Designing a nanobody against a DUF3168 protein

The target is a DUF3168 domain-containing protein from Burkholderiales, and the sequence shown may be just one domain of it.

Target sequence: MSMESDLSTLLKTVCPRTFPDVADIGTAPPFIAWQLLGGESLRALDNTALDKRNSYVQVSVYSLTRAESLAKIRAAEEAMCASHAFTCTPMGEPLATYEPDTKLYGAIQRFSIWAAR

Starting nanobody: QVQLQESGGGLVQAGGSLRLSCAKSGRGGSLEQMGWFRQAPGKEREFVAAIRWKSGSTNYADSVKGRFTILRDKGMNTAYLQMNSLEPEDTAVYYCAAIVWDSSTQQYEMFWGQGTQVTVSS

Co-folded model of the target and the binder:
């Protein structure tokens, strides 16, 4: 089972409308988008694979209200950090945004995830 | 911070043997792998041998296979490099390296020893 699959499944417990990269235009809020931002590339001393892979992940929650976007990104953080499927560390507190074209309140947070290859 | 304590280098005649050791000390982290690299004057540093800490699985550079053996003592957090049938071409500074999983920072980290001179005379 991949880290991406585990993450998607987990985030859907916080918000059923969860998508990789972007949600379709017109998606009803609230929704979550997540995207891979790379990660630390580390190989074993003999240049073979280590047991774990690192991924940097951005999670974005969009909602009609500031309060809901913050509540859901915080719930996402708690779920991700409590998961046994991978090891997740937040890379900062959520960034609050407003999307004028859609009139949605965003909450964006980045995470470092180590998971089995 | 993790530190690696190296020992066992020196001068030896061709055909002789040496054993290097490398001990992990310091708080935190669990060993994932230990191994050695070496660097001869005027050459780039090259991989010699490594051992995965949990499984004991080993890997060797082609130039040392059959002559060098890497071993671990899990209780002492120490790796050993048994170097047999030494040749003048084995003359180098040998550097211990370790990969550690640090559960407090949730990441792999790599550490290097200070290096140990091995000189093989003909």

The site combines target loop residues (Glu40, Leu42 through Asp46, Leu50 and Asp51) with strand residues, including Lys52, Thr87, Thr89, Ser112 and Trp114. All structures and binding changes here come from a computer model, and none is measured.

Numbering runs sequentially along each chain, not by an antibody scheme. Substitutions are always in the binder, whose variable loops are CDR1, CDR2 and CDR3. Each candidate is made from and compared with the current lead, initially the starting nanobody.

1. Ala97Arg/Tyr108Trp changes CDR3, where Ala97 packs against target Leu45. Tyr108 touches target Leu50, Lys52 and Trp114 and hydrogen-bonds to the Lys52 backbone. Does predicted binding go up, go down or stay flat? Result: Up, and this becomes the current lead. Arg97 still touches target Leu45, while Trp108 meets target Leu42, Lys52 and Trp114 without the hydrogen bond. Binder Glu32 gains a salt bridge to target Lys52, and binder Arg52 loses one to target Asp51. The larger ring may suit this surface, but the two substitutions cannot yet be separated.

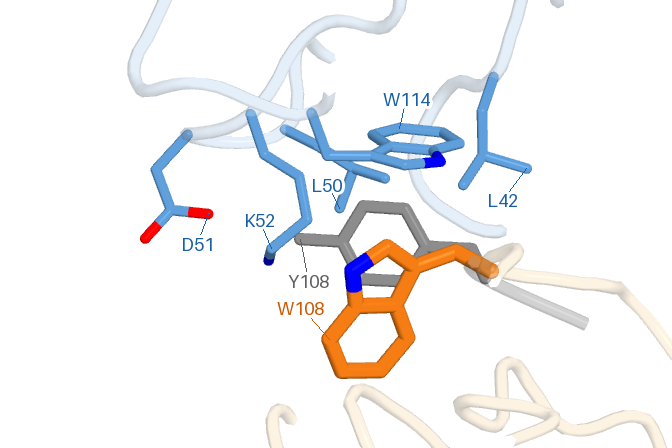
Tyr108Trp beside target Leu42, Lys52 and Trp114, with the old side chain gray, the new one orange and target residues blue. Each close-up shows one of several predicted models, with close polar atoms joined by dashes; the text follows the consensus of the predictions, so the two can differ.

2. Gly35Phe replaces a CDR1 glycine that only grazes target Leu45. Does it reduce predicted affinity? Result: Yes, sharply, and the model finds no reliable binding pose. There is probably no room for a ring so close to that leucine.

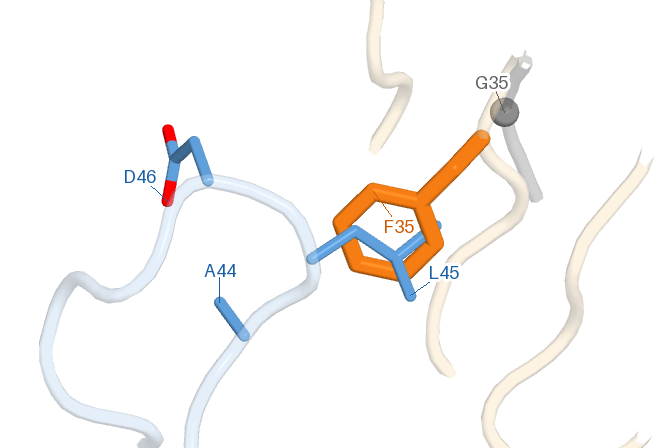
Gly35Phe, laid onto the earlier design's pose, near target Ala44, Leu45 and Asp46.

3. Met34Phe/Arg97Glu alters Met34 in CDR1, which brushes target Leu45, and Arg97, which rests against it. Which way does this push predicted affinity? Result: Far down, with no convincing complex. A carboxylate beside the leucine may be costly, or the new ring may disturb the nanobody's core.

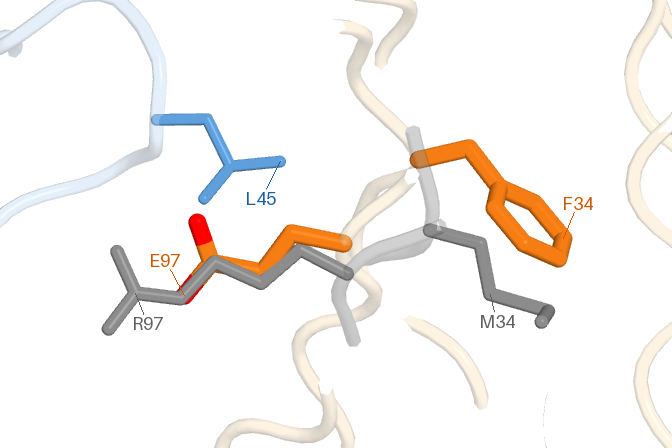
Met34Phe and Arg97Glu with target Leu45.

4. Ile99Ala shortens a CDR3 side chain lying against target Ala44 and Leu45. Would it hurt how the binder sticks? Result: Yes, it is predicted to hurt badly, leaving no dependable pose. Alanine likely leaves a gap in the hydrophobic wall around target Leu45.

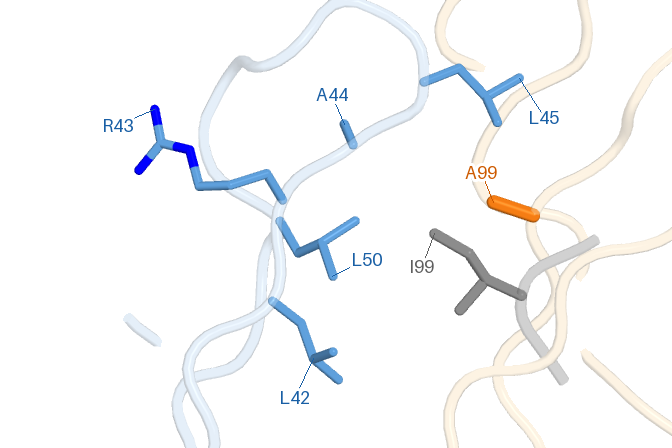
Ile99Ala beside target Ala44 and Leu45.

5. Glu32Asp shortens a CDR1 acid that touches target Leu50, forms a salt bridge with target Lys52 and sits near the like charge of target Asp51. Does it make the binder stickier in the model? Result: Yes, stickier, and it becomes the current lead. Asp32 keeps both charge interactions and leaves target Leu50, while binder Gln33 gains contact with target Ala44. The shorter acid may hold the bridge with less flexibility to lose.

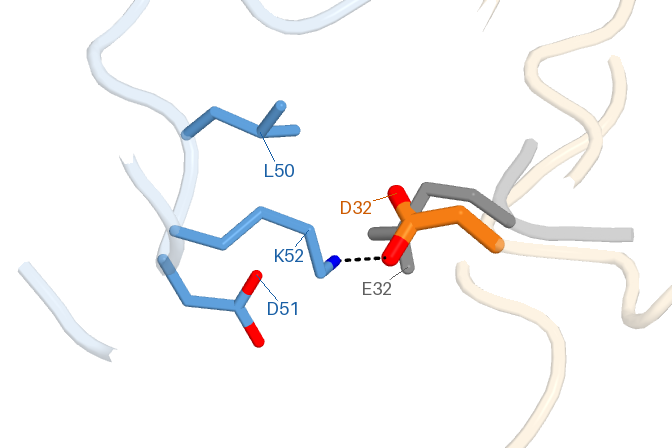
Glu32Asp with target Leu50, Asp51 and Lys52.

6. Trp108Asp puts an acid in place of the ring lying against target Lys52 and Trp114. Is this neutral for predicted binding? Result: No, it is strongly detrimental. Asp108 forms a salt bridge with target Lys52 and still touches Trp114, but binder Gln106 and Gln107 lose their contacts with target Thr89 and Ser112. The new charge pair apparently cannot replace the broad ring.

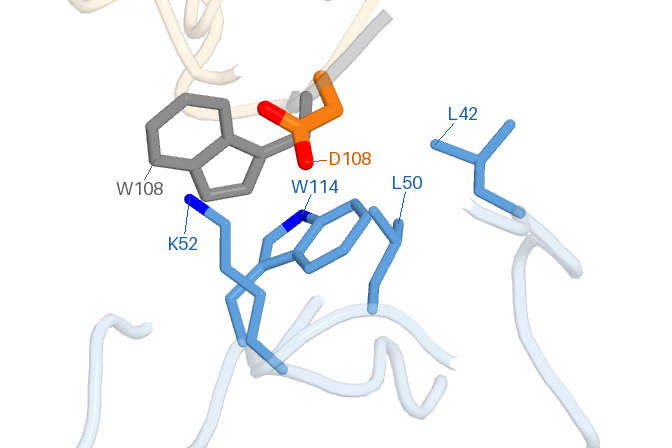
Trp108Asp with target Lys52 and Trp114.

7. Ser55Thr/Trp108Tyr changes a CDR2 serine with no lasting target contact and restores the original ring beside target Lys52 and Trp114. Is predicted binding up, down or flat? Result: Far down. Thr55 makes no lasting contact either. Tyr108 adds target Leu42, Leu50 and the backbone hydrogen bond to Lys52, yet binder Asp32 loses its salt bridge, and the contacts with target Thr89 and Ser112 disappear. Suspicion falls on the tyrosine, though it is not isolated here.

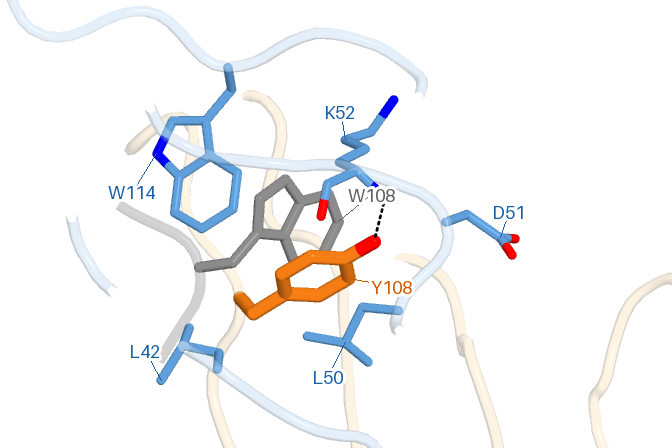
Trp108Tyr among target Leu42, Leu50, Lys52 and Trp114.

8. Gln106Val/Met110Phe changes CDR3, where Gln106 touches target Thr89 and Met110 lies against target Leu42 and Leu45. Does it weaken predicted affinity? Result: Yes, greatly. Val106 meets target Thr87 and Trp114 instead, and Phe110 touches both leucines. The binder's Asp32 salt bridge and Gln107 hydrogen bonds are lost, suggesting a shifted fit that either substitution could cause.

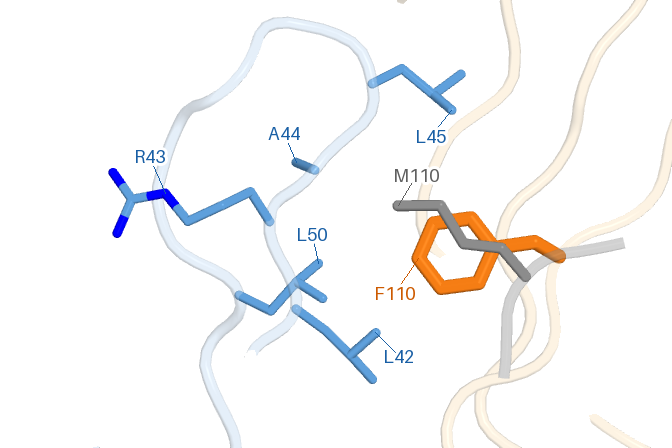
Met110Phe near target Leu42 and Leu45.

9. Gly35Asp/Trp108Phe adds an acid where glycine skims target Leu45 and shrinks the ring against target Lys52 and Trp114. Would you expect affinity to rise or fall? Result: It is predicted to fall steeply, and no credible pose emerges. Crowding a charge against the leucine and reducing the ring's surface are both plausible causes.

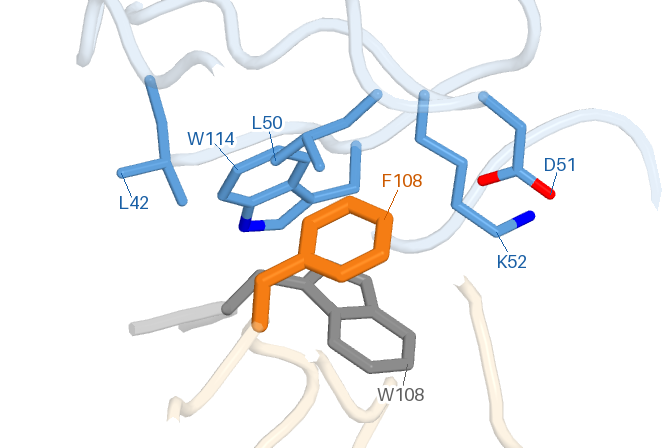
Trp108Phe with target Leu42, Lys52 and Trp114.

10. Trp108Tyr, on its own, swaps the ring that contacts target Lys52 and Trp114. Would it harm binding? Result: Yes, the predicted harm is large. Tyr108 keeps those partners and adds target Leu42 and Leu50, but the Asp32 salt bridge and the binder's contacts with target Thr89 and Ser112 again vanish. This substitution is enough to account for candidate 7, and it suggests that tryptophan helped in candidate 1, perhaps by seating CDR3 against the strands.

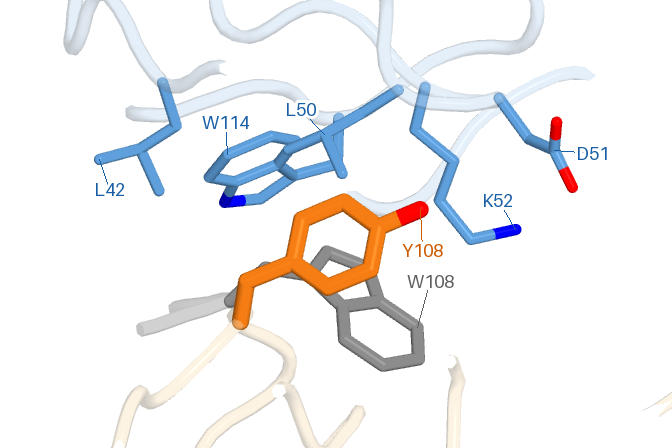
Trp108Tyr beside target Leu42, Leu50, Lys52 and Trp114.

11. Met110Phe alone replaces the methionine against target Leu42 and Leu45. Is the modelled binder stickier? Result: No, much less sticky, with no trustworthy pose. Both side chains are hydrophobic, so shape is the likely issue: methionine can bend around the leucines more easily than a rigid ring.

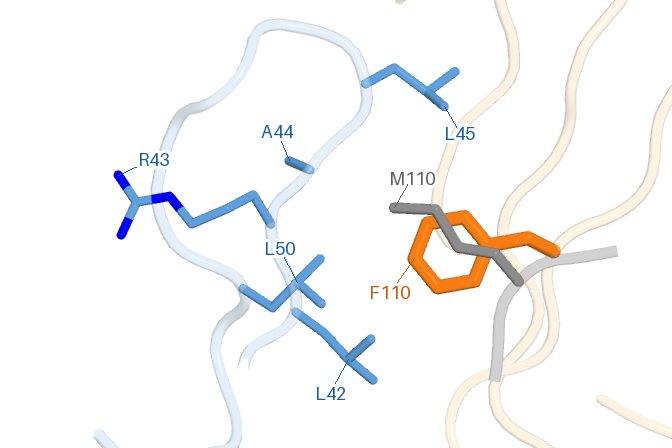
Met110Phe with target Leu42 and Leu45.

12. Gln107Arg replaces a CDR3 glutamine that hydrogen-bonds to target Ser112 and Trp114. Is the change neutral? Result: Yes, predicted binding is about the same, and the current lead keeps glutamine. Arg107 instead contacts target Glu40 and forms a salt bridge with it, apparently an even trade.

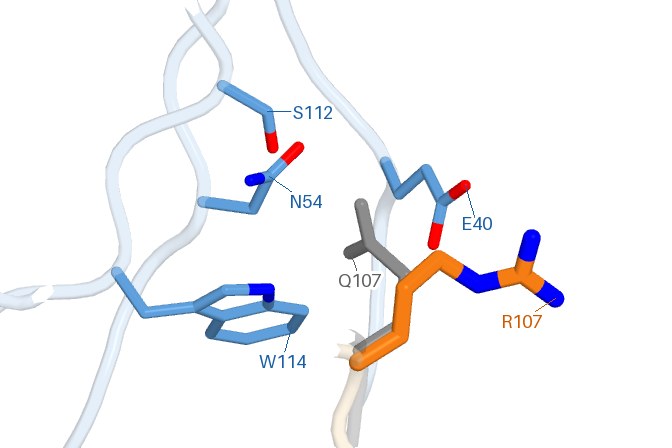
Gln107Arg with target Glu40, Ser112 and Trp114.

13. Asn59Gln/Met110Pro lengthens a CDR2 residue hydrogen-bonded to target Asp46 and puts proline where methionine meets target Leu42 and Leu45. Does predicted binding move up, move down or hold? Result: Far down, with no reliable pose. Proline may cost packing and distort CDR3, while glutamine may overshoot its partner.

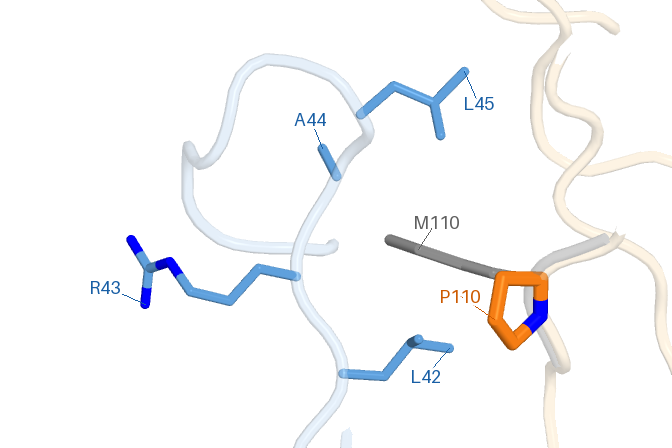
Met110Pro, laid onto the earlier design's pose, near target Leu42 and Leu45.

14. Gln33Met/Ile99Asp changes two residues that contact target Ala44 and Leu45, with Gln33 in CDR1 also hydrogen-bonding to the Leu45 backbone. Does predicted affinity drop? Result: Yes, heavily, and the model settles on no clear complex. Methionine cannot make that side-chain bond, and aspartate brings charge into a nonpolar spot, so either could be responsible.

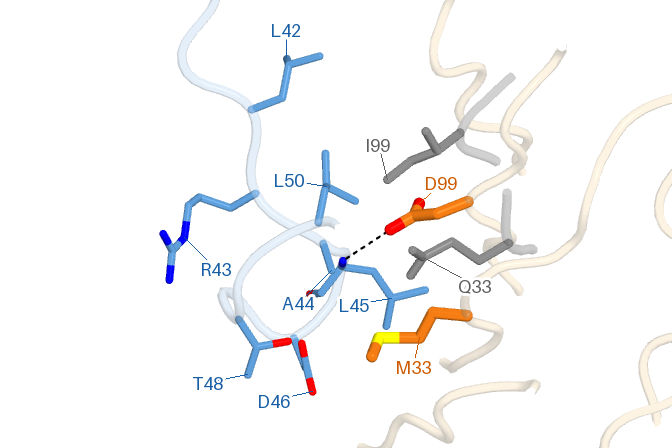
Gln33Met and Ile99Asp around target Ala44 and Leu45.

15. Asn59Asp turns the amide that hydrogen-bonds to target Asp46 into an acid. In which direction does predicted affinity go? Result: Steeply down, without a convincing pose. The size hardly changes, so the likely cause is that a hydrogen-bond donor becomes a charge that repels target Asp46.

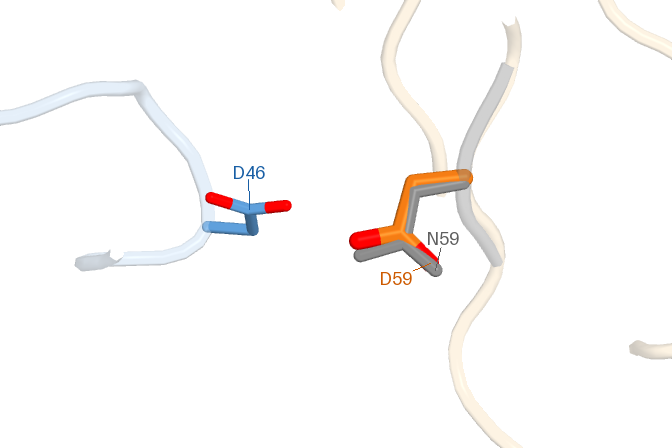
Asn59Asp, laid onto the earlier design's pose, beside target Asp46.

16. Gln107Leu/Trp108Tyr replaces the glutamine bonded to target Ser112 and Trp114 and the ring against target Lys52 and Trp114. Would the binder's hold suffer? Result: Yes, severely in the prediction, with no dependable pose. Tyrosine is already costly alone, and leucine's lack of polar groups may add to the loss.

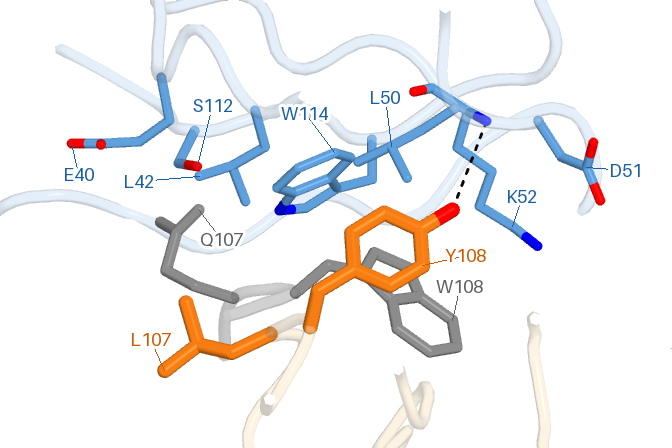
Gln107Leu and Trp108Tyr near target Lys52, Ser112 and Trp114.

17. Arg52Lys changes a CDR2 residue that has no persistent target contact in the current lead. Does it make the binder stickier? Result: Yes, it is predicted to be stickier, and it becomes the current lead. The binder's new Lys52 has no persistent contact either, so the contacts do not explain the gain.

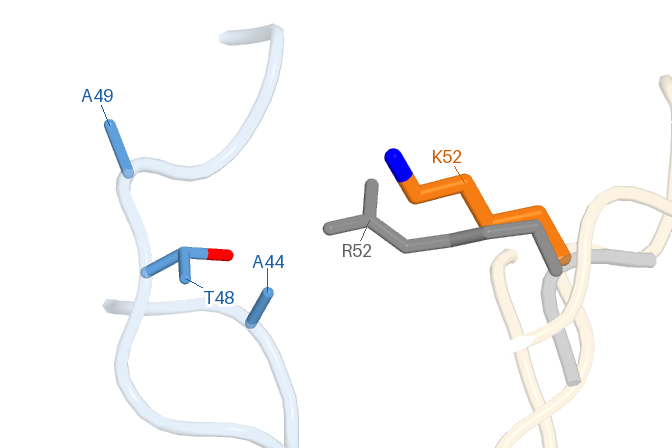
Arg52Lys near target Ala44, Thr48 and Ala49.

18. Trp108Tyr/Met110Phe changes the residue against target Lys52 and Trp114 along with the one against target Leu42 and Leu45. Is the pair neutral for predicted binding? Result: No, it is very detrimental. Tyr108 adds target Leu42, Leu50 and the Lys52 backbone bond, but Phe110 only skims target Leu42 and Arg43. The Asp32 salt bridge and the binder's contacts with target Thr89 and Ser112 are lost. Each substitution is harmful alone, and neither appears to compensate for the other.

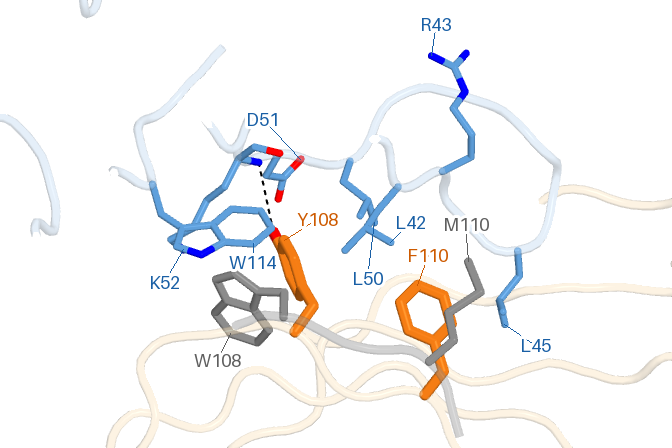
Trp108Tyr and Met110Phe with target Leu42, Leu45, Lys52 and Trp114.

The best design is candidate 17, carrying Glu32Asp/Arg52Lys/Ala97Arg/Tyr108Trp. Its interface is modelled with confidence, and its predicted binding is far better than that of the starting nanobody.

Final sequence: QVQLQESGGGLVQAGGSLRLSCAKSGRGGSLDQMGWFRQAPGKEREFVAAIKWKSGSTNYADSVKGRFTILRDKGMNTAYLQMNSLEPEDTAVYYCRAIVWDSSTQQWEMFWGQGTQVTVSS

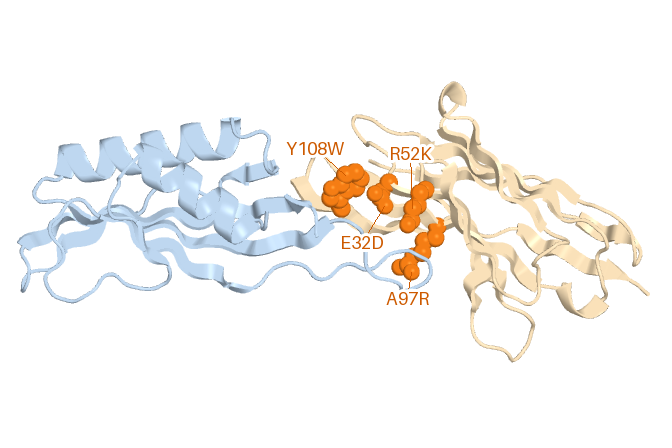
The whole final complex, with the target pale blue, the binder pale orange and side chains that differ from the start shown as orange spheres.

The predictions favor a close, largely nonpolar enclosure for target Leu45, formed by binder Gln33, Ala50, Arg97, Ile99 and Met110 with framework Phe37 and Phe47. They favor hydrophobic bulk at binder position 99, flexible methionine at 110 and glycine at 35. Arg97 is carried along, but its own contribution is never isolated.

Against target Lys52 and Trp114, the model prefers tryptophan at binder position 108, with a short acid at 32 to pair with the lysine. Polar binder residues complete the interface: Asn59 bonds to target Asp46, Gln106 to target Thr89, and Gln107 to target Ser112 and Trp114, though arginine at 107 does about as well by reaching target Glu40. Lysine is preferred to arginine at binder position 52, for unclear reasons.

The predictions argue against rings at binder positions 35 and 110, alanine at 99, an acid at 59, and tyrosine or aspartate at 108. Acids around target Leu45 also look unfavorable, although they appear only alongside other substitutions. A new local contact is not enough to favor a substitution when the rest of the interface loosens.